Antibody substitutions against a putative quinol monooxygenase

The starting design is an antibody Fv that sits across helices and neighboring strands of a putative quinol monooxygenase from Ectobacillus. All structures and binding effects described here are computed, and none has been measured.

Target: MIIIHATLTIDATKEALFLQEITPLLEASRAEEGNISYTLTKNAQKENEFIMVEVWKDLRAVSAHNTSTHFTAFSENARDFVIAPIELKMYEASTLK

Starting design: VH: QVQLKESGPGLVAPSQSLSITCTVSGFSLTSYNVNWVRQPPGKGLEWLGMIRDDGSTKYNSALKSRLSISKDNSKSQVFLKMNSLHTDDTARYYCARVGVEDGDYWGQGTTLTVSS VL: DIQMTQSPASLSASVGETVTITCRASGNFFSYSAWYQQKQGKSPQLLVYYDKARADGVPSRFSGSGSGTQYSLKINSLQPEDFGSYYCQHAHAGRPTFGGGTKLEIK

H: and L: mark the binder's heavy and light chains, and target residues have no prefix. Numbering runs sequentially along each chain.

The heavy chain makes mostly polar contacts: H:N33 and H:R52 hydrogen-bond to T67, while H:K58 and H:D102 form salt bridges with E76 and R60, respectively. The light chain lays aromatic rings against hydrophobic residues, including L59, F71, L88 and M90. Each mutant is made from and compared with the template, the best design so far.

What does L:Y49G do in the light-chain framework?

Prediction: It is expected to hurt greatly. The tyrosine rests against L59, and glycine has no side chain to cover that leucine. The mutant cannot be placed reliably, so this explanation is an inference.

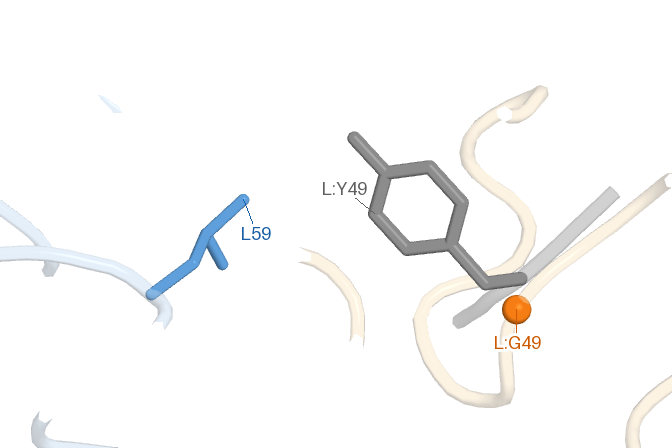
L:Y49G near L59, with the old side chain in gray, the new residue in orange and the target in blue. Only one of the repeated predictions is pictured each time, with dashes for its possible hydrogen bonds; the description keeps to bonds found in a majority of the models.

How does H:N33H fare in CDR-H1?

Prediction: It is computed to be unfavorable. Histidine keeps the hydrogen bond to T67 and also presses against it, but H:M50 loses contact with that threonine. The ring may crowd the site.

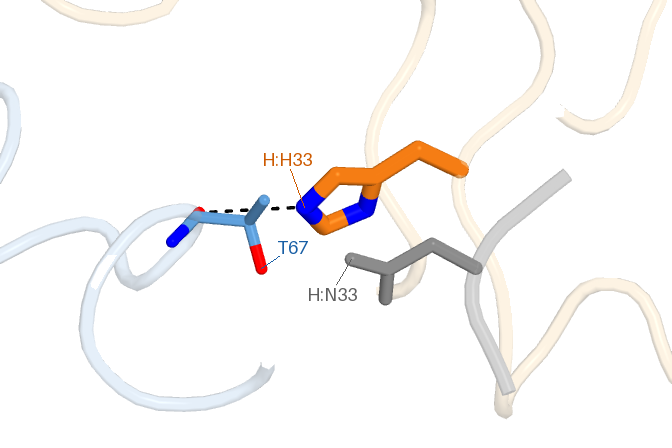
H:N33H beside T67.

What if H:R52E/L:N28E introduces two glutamates?

Prediction: Predicted affinity falls. H:R52 hydrogen-bonds to T72 and the T67 backbone, and L:N28 to the I86 backbone, whereas the glutamates only graze T67 and P85. The H:N33 hydrogen bond and H:K58 salt bridge also disappear. Either substitution could be responsible.

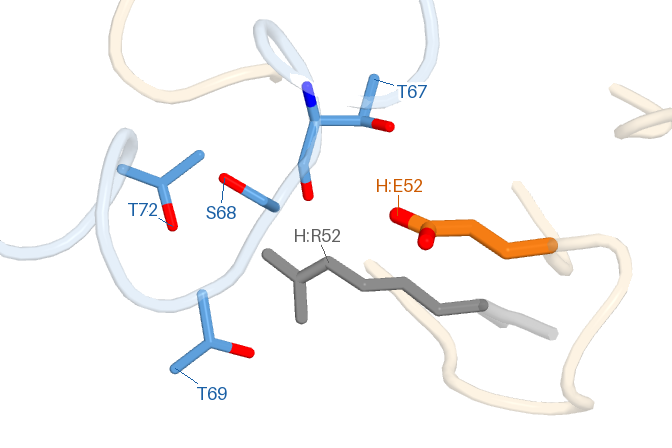
H:R52E with T67, S68, T69 and T72.

What follows when L:Y32F removes a hydroxyl from CDR-L1?

Prediction: The change is computed to be favorable, and this mutant becomes the template. Both rings lie against L88 and M90, so the contacts do not explain the gain. Plausibly, this hydrophobic strand surface prefers a ring without a polar group.

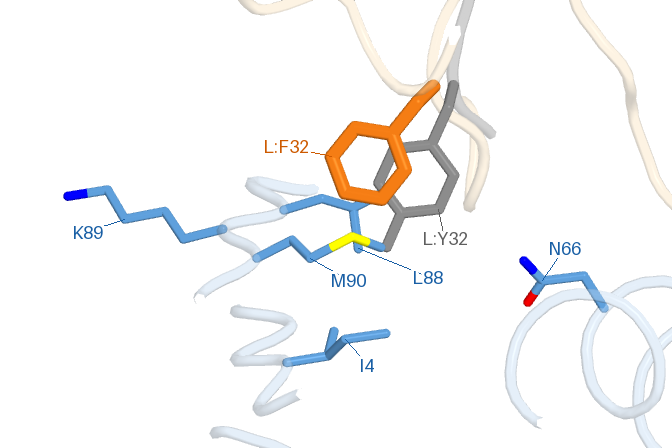
L:Y32F with I4, N66, L88 and M90.

How about two small polar residues, H:Y32S/L:Y50N?

Prediction: Predicted affinity falls sharply. Serine gives up the contact H:Y32 makes with R60, and neighboring H:S31 loses its backbone hydrogen bond there. In CDR-L2, asparagine retains M90 but no longer reaches L59. The two effects cannot be separated.

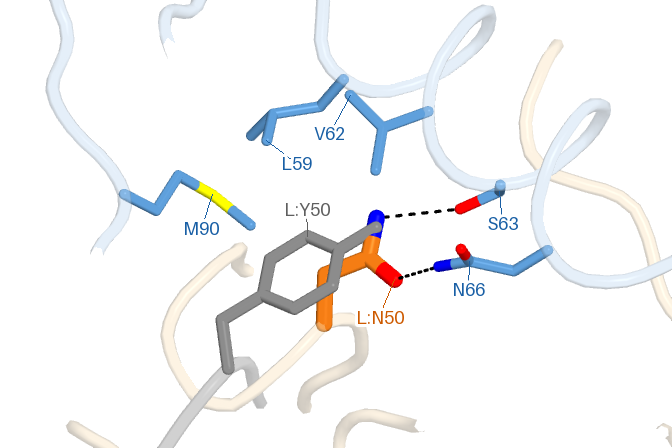
L:Y50N with L59, V62, S63 and M90.

What is the effect of H:Y32F/H:E101R?

Prediction: The pair is computed to be strongly unfavorable. Phenylalanine preserves the ring contact with R60, while arginine in CDR-H3 keeps L59 but loses R60. Repulsion between the two arginines is possible, though neither substitution is tested alone.

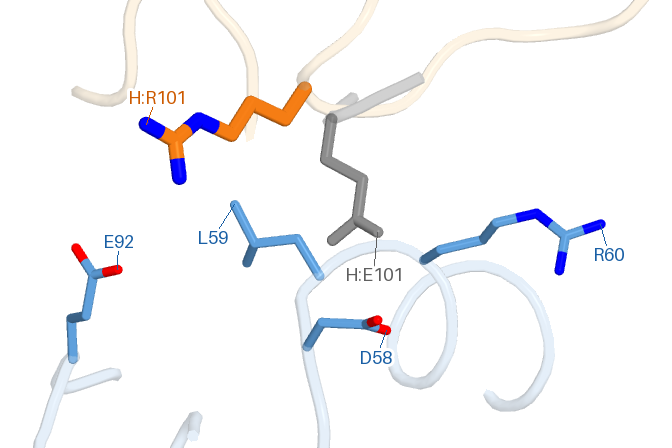
H:E101R with D58, L59, R60 and E92.

Does H:S56G matter in CDR-H2?

Prediction: It is expected to hurt. Serine only brushes T69, and glycine makes no lasting contact. Nearby hydrogen bonds rearrange and H:K58 loses its salt bridge to E76, suggesting that a more flexible loop positions its side chains less well.

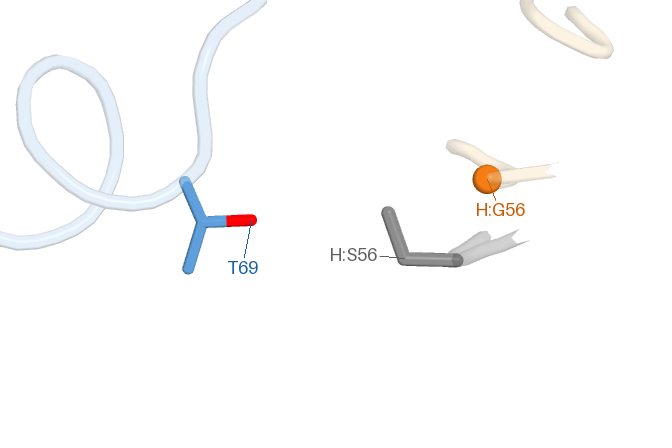
H:S56G near T69.

What happens with H:N33Y?

Prediction: Predicted affinity falls steeply. Tyrosine leans on T67 without asparagine's hydrogen bond, and H:R52 loses its bond to T72. Together with the histidine result, this suggests that the site suits a small polar side chain.

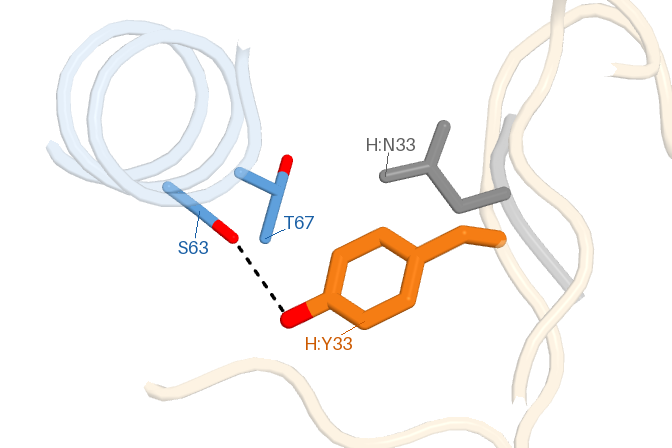
H:N33Y with S63 and T67.

How does a positive charge fare in L:Y50R?

Prediction: It is computed to be highly unfavorable. Tyrosine covers L59 and M90, a hydrophobic patch that probably suits a charged group poorly. No dependable binding arrangement emerges for the mutant, leaving arginine's contacts unknown.

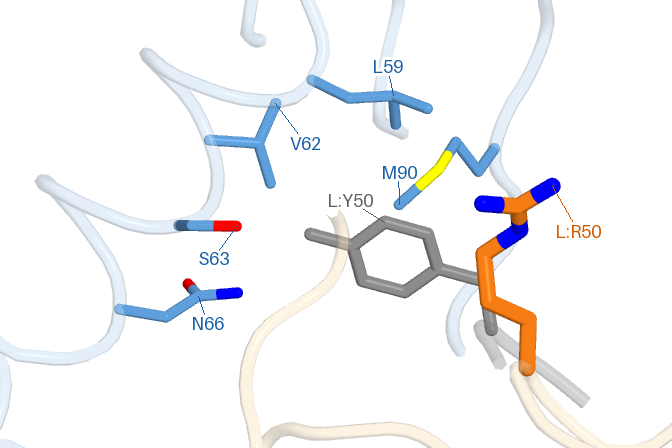
L:Y50R with L59, V62, S63 and M90.

What if H:E101N removes a negative charge?

Prediction: This is expected to hurt. Glutamate touches L59 and R60, but asparagine keeps only L59, as arginine does. Both results fit a preference for an acidic side chain near R60, even with D58 close by.

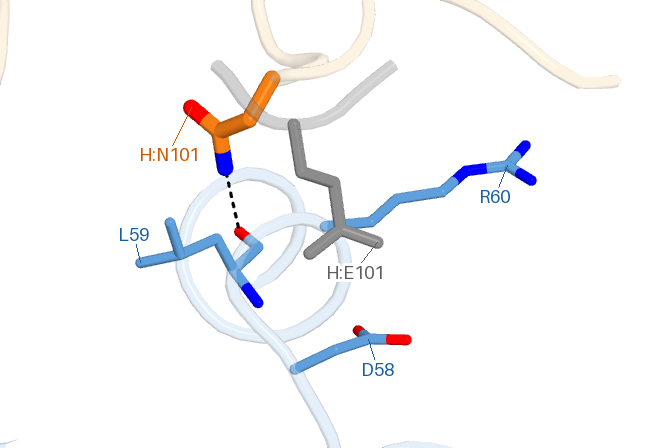
H:E101N with D58, L59 and R60.

What comes of trading a ring for a branched side chain in L:F32I?

Prediction: Predicted affinity falls. Isoleucine loses L88 and M90 and merely skims N66, while L:F30 loses L8 and A78. A new hydrogen bond from H:Y32 to R60 does not compensate. The position seems to need a ring's reach as well as hydrophobicity.

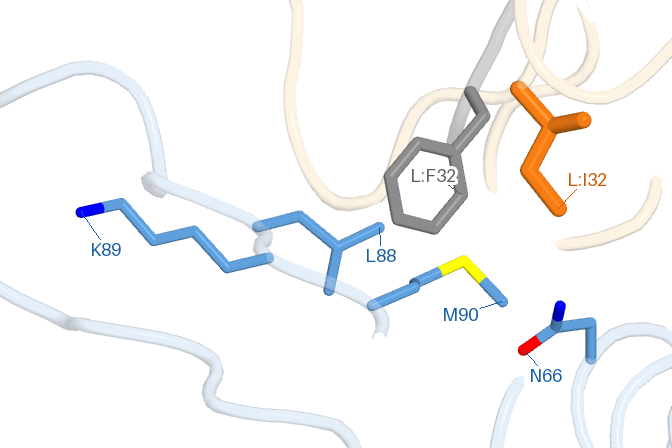
L:F32I with N66, L88, K89 and M90.

How do the larger side chains of L:Y50W/L:G94A fare?

Prediction: They are expected to hurt considerably. Tryptophan keeps L59 and M90 and adds V62 and S63. Alanine in CDR-L3 presses on T72, which glycine hardly reaches. However, H:M50 loses T67 and H:R52 loses its hydrogen bond to T72, so added bulk at either site may disturb the heavy chain's fit.

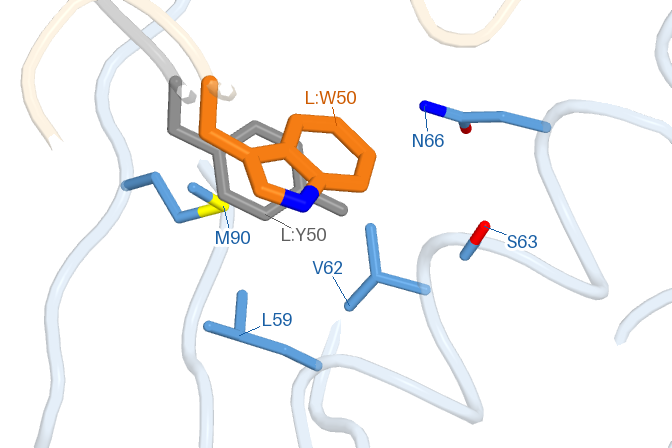
L:Y50W with L59, V62, S63 and M90.

And the larger side chains of L:F30W/L:A53I?

Prediction: Predicted affinity rises, and this mutant becomes the template. Tryptophan in CDR-L1 keeps F71, F74, L8 and I86, and trades S75 and A78 for the strand residues A6, M52 and L88. It appears to reach further into a hydrophobic pocket between helix and strands. Isoleucine in CDR-L2 meets L59, where alanine has no stable contact, and L:Y50 gains a hydrogen bond to the S63 backbone. Either substitution, or both, may supply the gain.

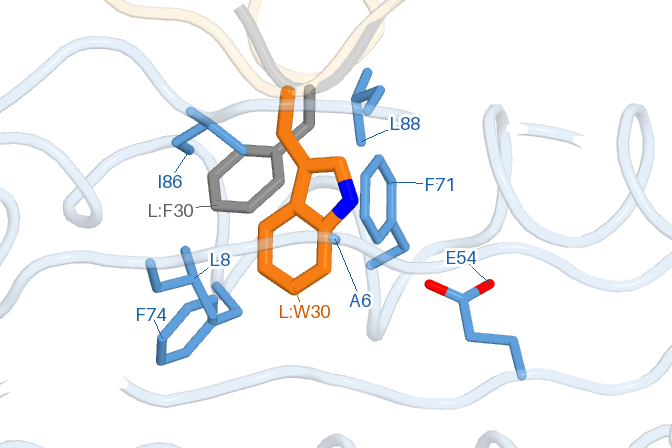
L:F30W with A6, L8, F71, F74, I86 and L88.

What does H:N33H/L:G94A do on this template?

Prediction: The combination is computed to be very unfavorable. Histidine again keeps the T67 hydrogen bond and alanine meets T72, but L:A93 loses S75 and E76. Both substitutions add bulk along one stretch of the target, possibly crowding it.

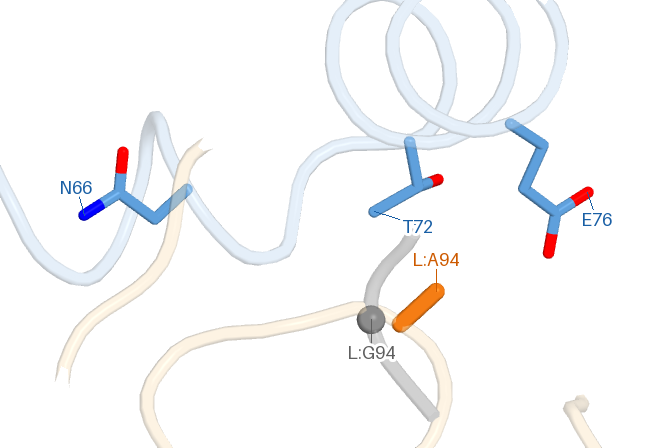
L:G94A with N66, T72 and E76.

What about L:G94A alone?

Prediction: It is expected to hurt, though less than when paired with H:N33H. Glycine lightly touches N66 and T72. Alanine sits against T72, but contacts vanish between L:A93 and S75, L:W30 and M52, and H:V100 and L59. Even a methyl group here may shift how the binder sits.

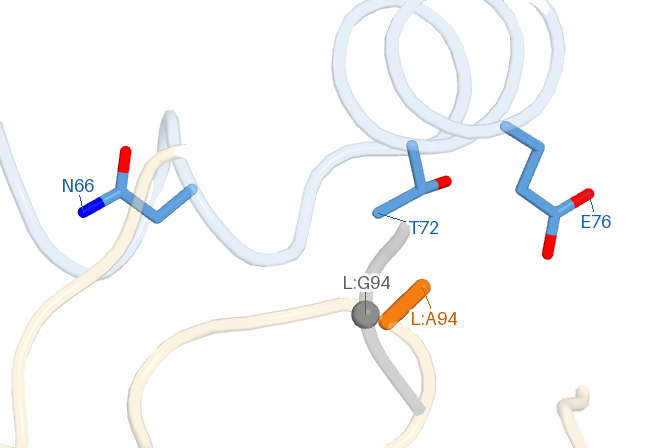
L:G94A near N66, T72 and E76.

How does H:S56K/H:K58R affect the design?

Prediction: Predicted affinity falls. The new lysine, like serine, only grazes T69. Arginine hydrogen-bonds to T72 but lacks the salt bridge H:K58 makes with E76. The bonds from H:N33 to T67 and H:R52 to T72 also go, suggesting that the pair unsettles this polar network.

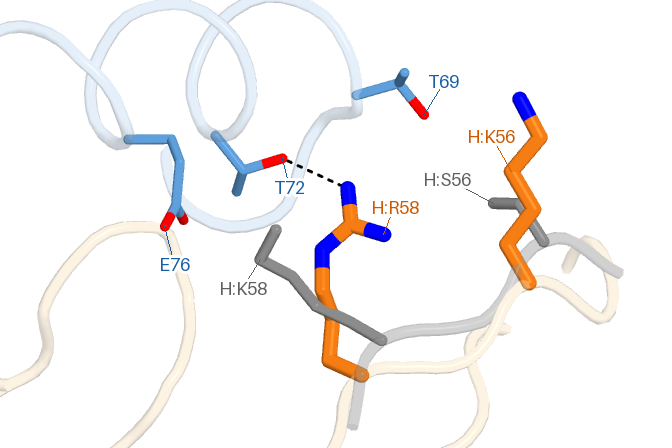
H:S56K/H:K58R with T69, T72 and E76.

What results from L:I53F/L:A93E?

Prediction: The mutant is computed to be markedly unfavorable. Phenylalanine touches M90 in place of isoleucine's L59. Glutamate keeps alanine's contacts with S75 and E76 and gains a salt bridge to R79, but brings its negative charge close to E76. Repulsion, reduced coverage of L59 or both may explain the drop.

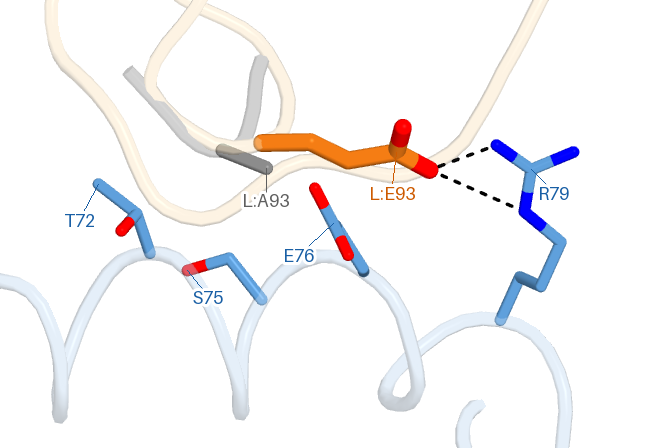
L:A93E with T72, S75, E76 and R79.

The best design overall carries L:F30W/L:Y32F/L:A53I. Its predicted binding is better than that of the start, and its interface is modelled with moderate confidence.

Final design: VH: QVQLKESGPGLVAPSQSLSITCTVSGFSLTSYNVNWVRQPPGKGLEWLGMIRDDGSTKYNSALKSRLSISKDNSKSQVFLKMNSLHTDDTARYYCARVGVEDGDYWGQGTTLTVSS VL: DIQMTQSPASLSASVGETVTITCRASGNFWSFSAWYQQKQGKSPQLLVYYDKIRADGVPSRFSGSGSGTQYSLKINSLQPEDFGSYYCQHAHAGRPTFGGGTKLEIK

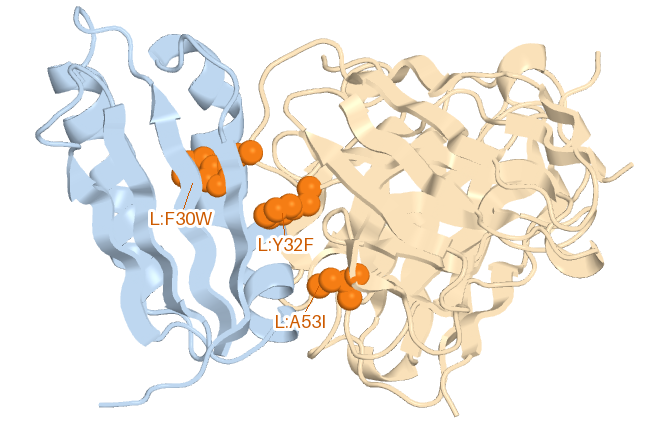
The final complex, with the target in pale blue, the binder in pale orange and side chains that differ from the start as orange spheres.

What does this target want from a binder?

The predictions favor hydrophobic coverage by the light chain. L:W30 occupies the pocket around F71 and F74 and L:I53 covers L59, although their benefit is seen only as a pair. Against L88 and M90, L:F32 does better than tyrosine or isoleucine. The rings of L:Y49 and L:Y50 are best kept beside L59.

On the polar surface, they favor the starting partners: compact H:N33 at T67, H:R52 hydrogen-bonding around T67 and T72, and H:S56 nearby in that loop. Positive H:K58 and L:R95 pair with E76, while acidic H:E101 and H:D102 remain near R60.

They argue against rings at H:N33, added bulk at L:G94, glycine at L:Y49 or H:S56 and, less certainly, a negative charge beside E76. A new contact is not expected to help automatically, since it can cost established ones elsewhere.